# Shaping a minibinder against a SUKH-4 immunity protein

The starting design is a 63-residue minibinder with two main helices joined by a loop, and modelling finds no reliable placement for it on its target. That target is a SUKH-4 immunity protein from a Streptomyces toxin-antitoxin system. Nothing here is measured experimentally: structures and binding effects alike are computational predictions.

Target sequence: MGDTYSPIPELNLLKEFDDECTDFYSPGFELREYGEGFWLDSENSEFDDRVIPFAQATMSGSLYALWRSDGRADLATLPVLFLGDEGDLYVVAHNLRDLFWDLLDEEFDGPAPTRQTYLDTRHAYLTWLKRNFGPTAPTFERSPMEEHGWRFVDWLLSVGEEDAADVVIENLDLFEVPRPA

Starting binder sequence: SNKKKYYSAEIIKELKEIIEEYEESGGNEEESEYTEEEIEEMKEYIAYLENLYGPEELEALLQ

Backbone model:
């Protein structure tokens, strides 16, 4: 493991592409050391053991993290969380492949002198993405919050993270995702 | 990645030169290649990159 970026082949492929880039392919996105960091100075080991940061998500320092909701072996299939640097929290993607396509949805005009290099880098990213993961984005009948949000709330409460659960519930309400019966 | 850090440092240097030239002209949009809005975008992008990588680290990369 000392000679690979992460235990996740899909993320290692992205790291290889990222290492060759001279510009961004998604605004604010920057891979970090796998598993490094605590959300908002967390001291809850149960939370920290199952929330695995791997990238900066925004210019301000919010993070993407995997939610290790169970003991599955294929970690690339875990839901992806957005860990807001000011306390926002929600399920942002169904899995890593879903996130990788979502990175293309972020628009960034950039200042004129840098715009073409950024666009070229985004084109290279799209080409890399199709080559490694197929020609089209995955489709889902339900949003990541519709699919995973209430289970994430239940888990947060089970590990004593009541304030975090309240934030996720507020997002579920905003997205009009009712609690299942 | 280290490549993005090096490119970012060079871009900051280039953008600062453009901003300095604009401000030395007194902010004259009629004589400048760039509008005041574009200059503000450059300043914002510099701030973003310096927040992302740290201004001391970026400066050290350029020597």
């Amino acid at each position: 493991m000392g000679d690979t970026y992460s235990p996740i082949p899909e993320l290692n492929l992205l790291k290889e592409f990222d290492d060759e880039c001279t510009d961004f392919y998604s605004p604010g996105f920057e891979l970090r050391e796998y598993g490094e960091g605590f959300w908002l100075d967390s001291e809850n080991s149960e939370f920290d053991d199952r929330v695995i940061p791997f990238a900066q998500a925004t210019m301000s320092g919010s993070l993407y993290a995997l939610w290790r909701s169970d003991g599955r072996a294929d970690l690339a299939t875990l839901p992806v969380l957005f860990l807001g640097d000011e306390g926002d929290l929600y399920v942002v993607a169904h899995n890593l492949r879903d996130l990788f396509w979502d990175l293309l949805d972020e628009e960034f005009d950039g200042p004129a002198p840098t715009r073409q290099t950024y666009l070229d880098t985004r084109h290279a990213y799209l080409t890399w993405l199709k080559r490694n993961f197929g020609p089209t984005a995955p489709t889902f009948e339900r949003s990541p919050m519709e699919e995973h949000g209430w289970r994430f709330v239940d888990w947060l409460l089970s590990v004593g993270e009541e304030d975090a659960a309240d934030v996720v519930i507020e997002n579920l309400d905003l997205f009009e995702v009712p609690r299942p019966a | 990645s280290n490549k993005k850090k090096y490119y970012s440092a060079e871009i900051i240097k280039e953008l600062k030169e453009i901003i300095e030239e604009y401000e030395e002209s007194g902010g004259n949009e009629e004589e400048s290649e760039y509008t005041e809005e574009e200059i503000e975008e450059m300043k914002e992008y510099i701030a973003y990159l310096e927040n992302l990588y740290g201004p001391e680290e970026l400066e050290a990369l350029l020597q």

Each mutant is made from the current lead, meaning the best design so far, and is compared with it. Mutated positions always belong to the binder.

## The binder's two helices

The first mutant changes I to N at position 11 and L to A at position 15, both in helix 1. Without a settled pose, neither original residue has contacts we can assign. The pair is a predicted loss for binding, and the placement stays uncertain. Both mutations remove hydrophobic surface, which could matter for folding or for docking.

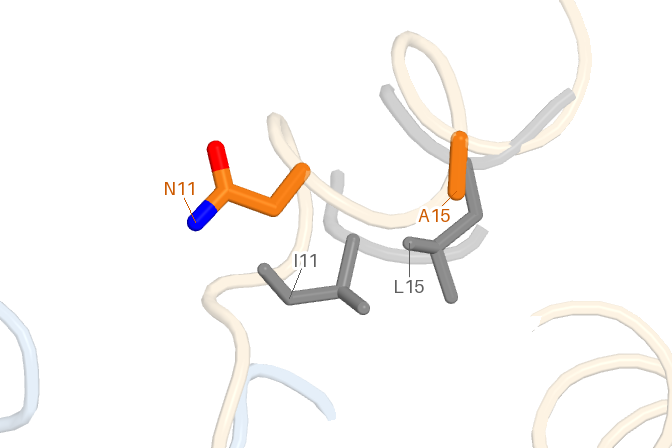
I to N at 11 and L to A at 15, with the old binder laid onto the new pose; close-ups show old side chains in gray, new ones in orange and target residues in blue, though none is near enough here. The close-ups each come from a single predicted structure, whose polar contacts are dashed; a bond that most other predictions lack is treated as absent in the text.

Next come K to D at position 4 in helix 1 and Y to H at position 48 in helix 2. Carrying these, the binder forms a weaker modelled interaction than the current lead does. Either the reversed charge or the smaller ring could be responsible.

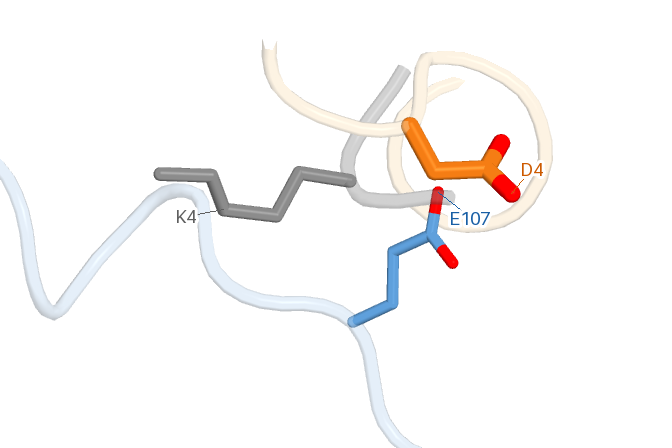
K to D at 4 with target E107, the old binder laid onto the new pose.

Two helix 1 tyrosines change together, Y to H at position 7 and Y to F at position 22. This mutant is expected to bind worse. One ring shrinks and the other loses its hydroxyl, but no dependable contacts explain the result.

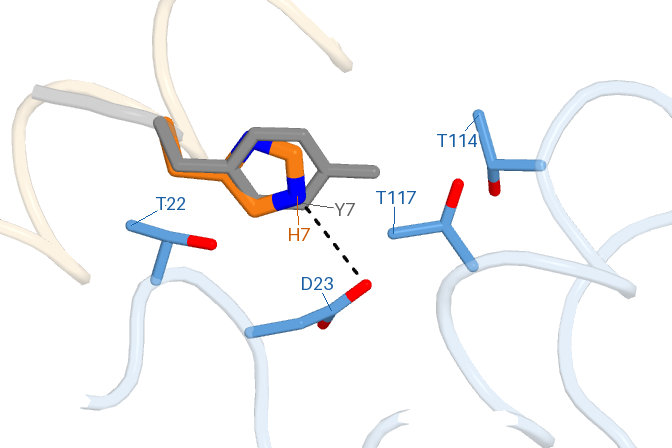
Y to H at 7 with target T22, D23, T114 and T117.

At the end of helix 2, N to S at position 51 accompanies Y to L at position 53. The computed interaction is weakened. Leucine lacks tyrosine's ring and hydrogen-bonding group, a possible cost that we cannot separate from the change at 51.

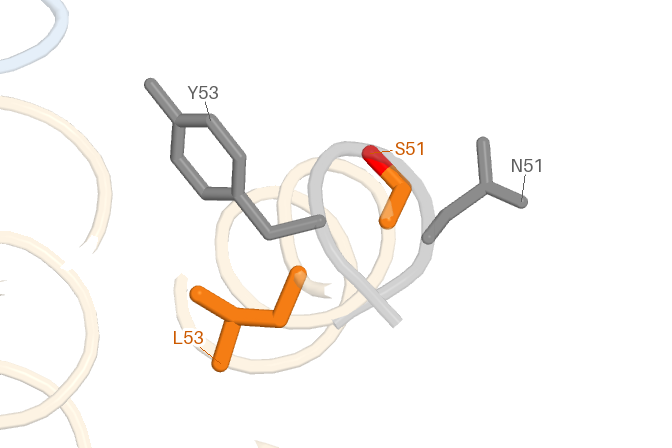
Y to L at 53 and N to S at 51, the old binder laid onto the new pose, with no target residue in range.

Back in helix 1, Y to R at position 7 adds a positive charge, while I to F at position 11 adds a ring. Predicted binding is weaker. The pose remains unresolved, and so does the cause.

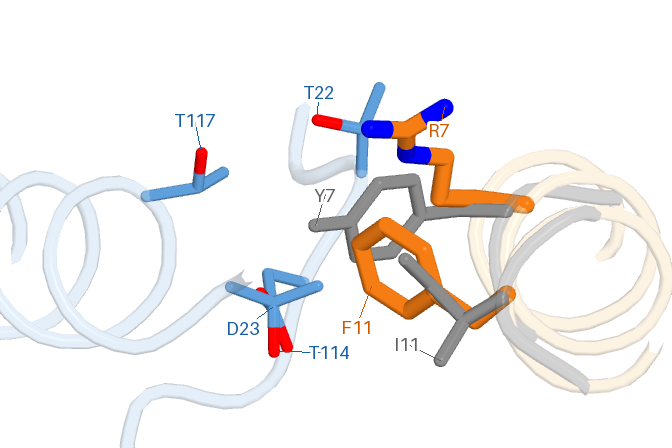
Y to R at 7 and I to F at 11 with target T22, D23, T114 and T117.

Now take S to N at position 8 in helix 1, with L to E at position 52 in helix 2. The combination is a computed loss for binding. A carboxylate would be costly to bury in place of leucine, though without a firm pose this is conjecture.

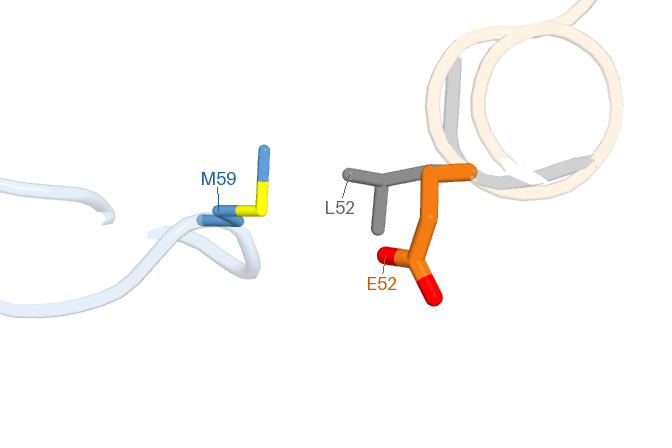
L to E at 52 with target M59, the old binder laid onto the new pose.

Another mutant puts two rings into helix 1, through K to Y at position 3 and I to H at position 11. Its predicted interaction is weaker than that of the current lead. Every replacement of I11 has come with a second mutation, so we cannot conclude that isoleucine is required.

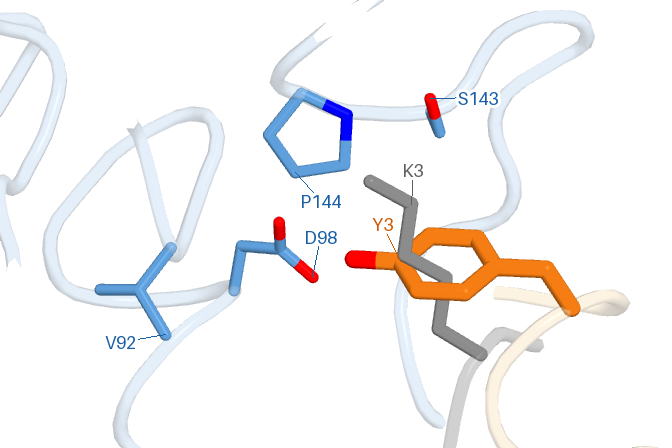
K to Y at 3 with target V92, D98, S143 and P144, the old binder laid onto the new pose.

Y to H at position 7 returns, this time with L to Y at position 52. The mutant is predicted to bind worse, again with no trustworthy contacts to interpret.

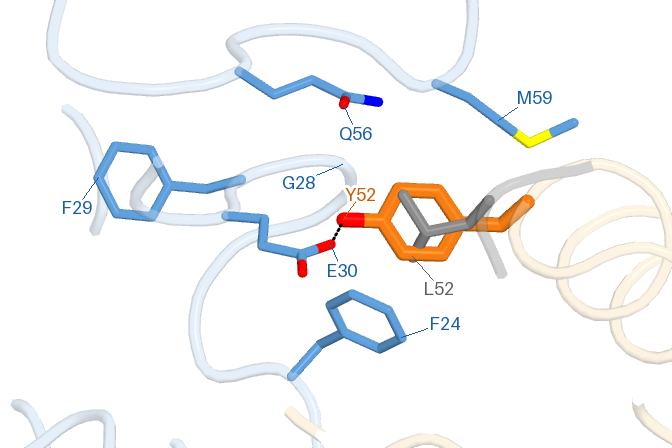
L to Y at 52 with target F24, G28, F29, E30, Q56 and M59.

K to F at position 4 trades a charge for a ring, alongside N to H at position 51. The modelled interaction is weakened and the placement is still unclear. Both mutants that remove the positive charge at 4 fare worse, which is suggestive, although neither isolates it.

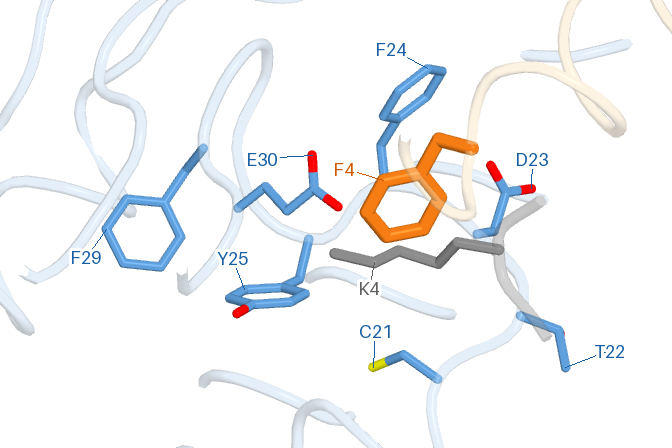
K to F at 4 with target C21, T22, D23, F24, Y25, F29 and E30.

Within helix 1, I to V at position 12 trims a side chain, and E to K at position 20 reverses a charge. Predicted binding is stronger, and this mutant becomes the current lead. It adopts a well-defined pose, yet neither V12 nor K20 touches the target consistently. The effect may be indirect, perhaps through helix packing or reduced repulsion between two acidic proteins.

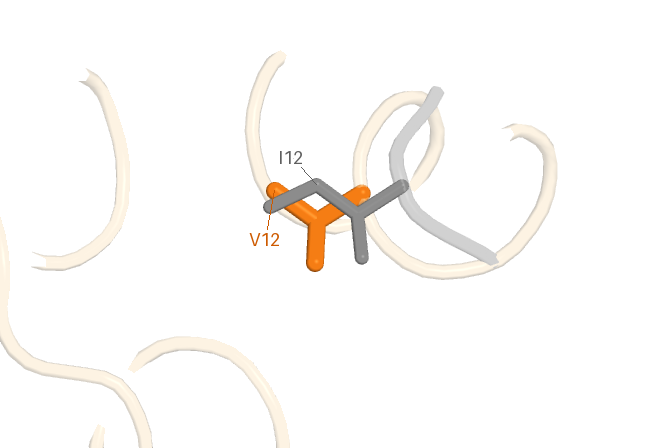
I to V at 12, with no target residue close enough to draw.

## The target's acidic patch and the region around P113

The next mutant combines K to R at position 4 with Y to I at position 48. In the current lead, K4 forms salt bridges with target D18 and E30 and lies along the target loop from C21 to F24. Binder Y48 rests against target F24, G28 and M59. The pair is a predicted gain for binding, and both mutations carry forward.

R4 keeps both salt bridges, lies against target D23 and F24, and adds hydrogen bonds to the target backbone at D18, C21 and D23. I48 meets target P27. Elsewhere, binder Y53 and the backbone of binder S1 gain hydrogen bonds to target E30, while binder Y45 loses contact with target M59. Arginine's guanidinium group can donate hydrogen bonds in several directions, which plausibly suits this cluster of carboxylates and backbone carbonyls. The mutation at 48 may also contribute.

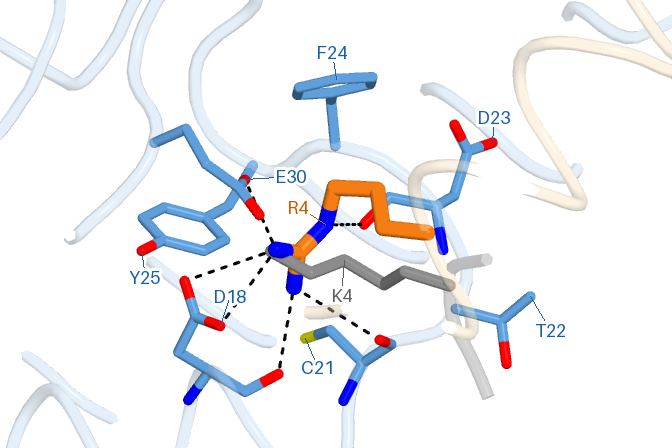
K to R at 4 with target D18, C21, T22, D23, F24, Y25 and E30.

A single mutation follows, Y to K at position 34, in the loop between the binder's helices. The tyrosine sits against target A112 and P113. Carrying lysine, the binder forms a far weaker predicted interaction than the current lead does, and it loses its defined pose. Aromatic rings stack well against proline, and a flexible, charged chain probably cannot supply the same support.

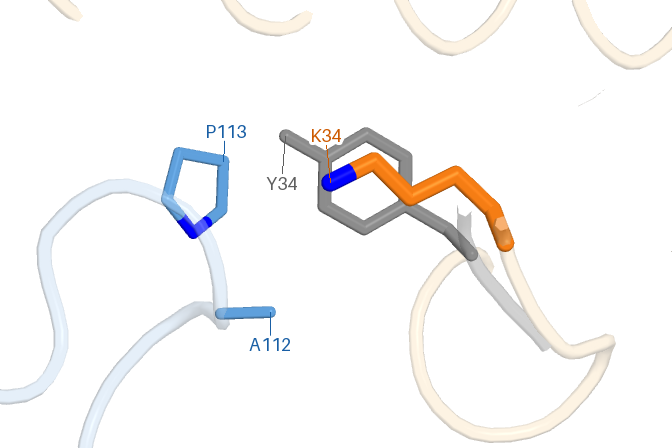
Y to K at 34 with target A112 and P113, the mutant laid onto the earlier design's pose.

Now consider R to I at position 4 with G to S at position 54. R4 holds the polar network around target D18 and E30, while G54, just past helix 2, only grazes target M59. This mutant is expected to bind far worse, and it cannot be placed reliably. Isoleucine's side chain offers neither salt bridges nor hydrogen bonds, a likely explanation, although losing glycine's backbone freedom could also hurt.

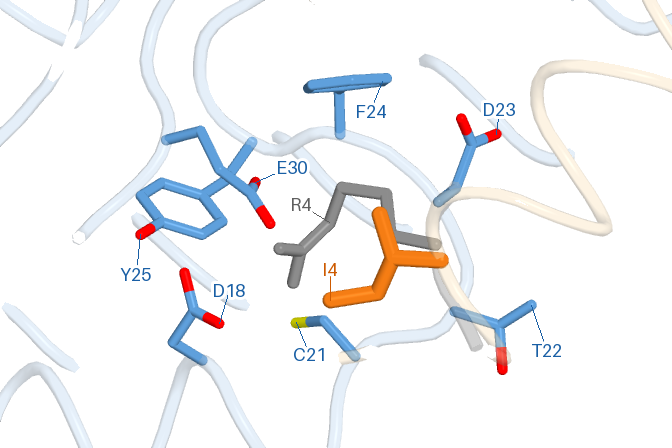
R to I at 4 with target D18, C21, T22, D23, F24, Y25 and E30, the mutant laid onto the earlier design's pose.

## Helix 1 along the target's T22 to F24 loop

Two methionines enter through S to M at position 8 and E to M at position 14. S8 makes only glancing contact with target F24, as E14 does with target P113. The computed interaction is strengthened, and both mutations join the current lead.

M8 now nestles against target D23 and F24, whereas M14 merely brushes target P113 and T114. The longer side chain at 8 may fill space that serine leaves open, and removing a negative charge at 14 may help against an acidic target. Their shares cannot be separated.

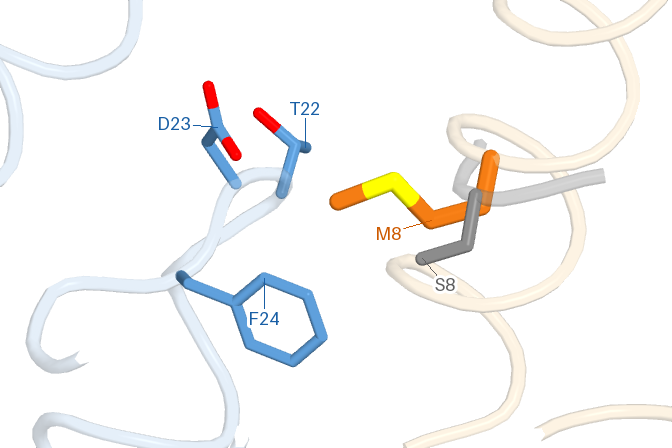
S to M at 8 with target T22, D23 and F24.

Next door, Y to G at position 7 removes a ring that leans on target T22 and D23. Predicted binding is stronger, making this mutant the current lead.

G7 scarcely reaches target T22, but contacts shift around it. Binder R4 gains a backbone-to-backbone hydrogen bond with target C21, and binder M14 and L15 settle against target P113 and P111, respectively. In exchange, R4 gives up its hydrogen bond to the target D18 backbone and its contact with T22, and binder I11 leaves target T114. Glycine usually destabilizes a helix, so the inference is that removing bulk allows a better overall fit. The earlier histidine and arginine mutants kept a large side chain here, which fits this reading without testing it.

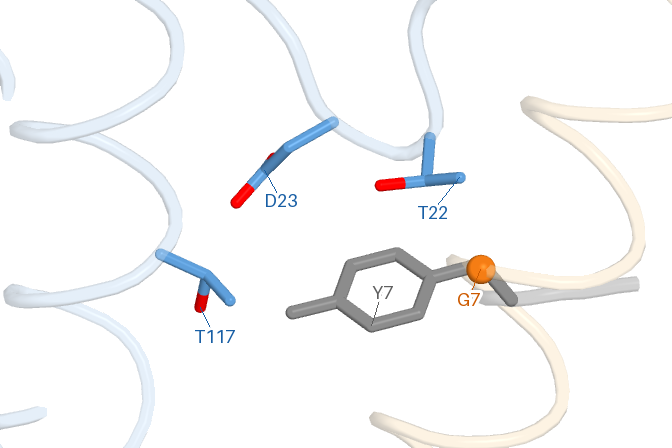
Y to G at 7 with target T22, D23 and T117.

## The end of helix 2 beside target M59 and F24

Here the mutations are L to Q at position 52 and Y to Q at position 53. L52 contacts target M59, while Y53 lies against target F24 and hydrogen-bonds to target E30. The pair is a large predicted loss for binding, and the current lead stands.

The binder moves to a different pose, in which Q52 only skims target T58 and F82 and Q53 has no consistent partner. Polar glutamines are probably poor substitutes for the side chains covering this hydrophobic patch, though we cannot say which change costs more.

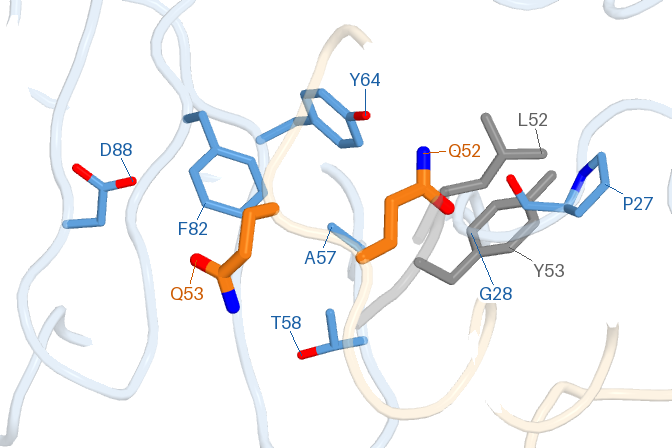
L to Q at 52 and Y to Q at 53 with target P27, G28, A57, T58, Y64, F82 and D88, the old binder laid onto the new pose.

## The whole interface

The best design is the mutant that introduces Y to G at position 7. It also carries K to R at 4, S to M at 8, I to V at 12, E to M at 14, E to K at 20 and Y to I at 48. Its predicted binding is far better than that of the start, and its interface is modelled with confidence.

Final binder sequence: SNKRKYGMAEIVKMLKEIIKEYEESGGNEEESEYTEEEIEEMKEYIAILENLYGPEELEALLQ

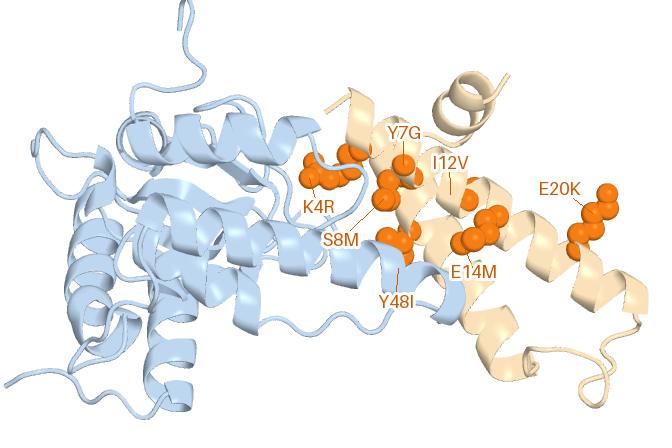
The final complex, with the target in pale blue, the binder in pale orange and side chains that differ from the start as orange spheres.

The predictions favor positive charge at the start of helix 1. Binder R4 pairs with target D18 and E30 and hydrogen-bonds to the loop backbone between them, while binder K3 pairs with target E20. Nearby, they favor glycine at 7 and a long nonpolar side chain at 8 that reaches target D23 and F24.

They also favor nonpolar and aromatic cover for two patches. Binder M14, L15, I18, Y34 and M42 gather around target P113, with the ring at 34 supported by a single mutation. Binder Y45, I48 and L52 all meet target M59 in the final model, and Y53 offers a ring to target F24 and a hydrogen bond to target E30. Several of these roles rest on modelled contacts alone.

The changes to avoid, by these predictions, are lysine at 34 and, on the evidence of paired mutations, loss of the positive charge at 4 or polar replacements for the leucine and tyrosine at 52 and 53.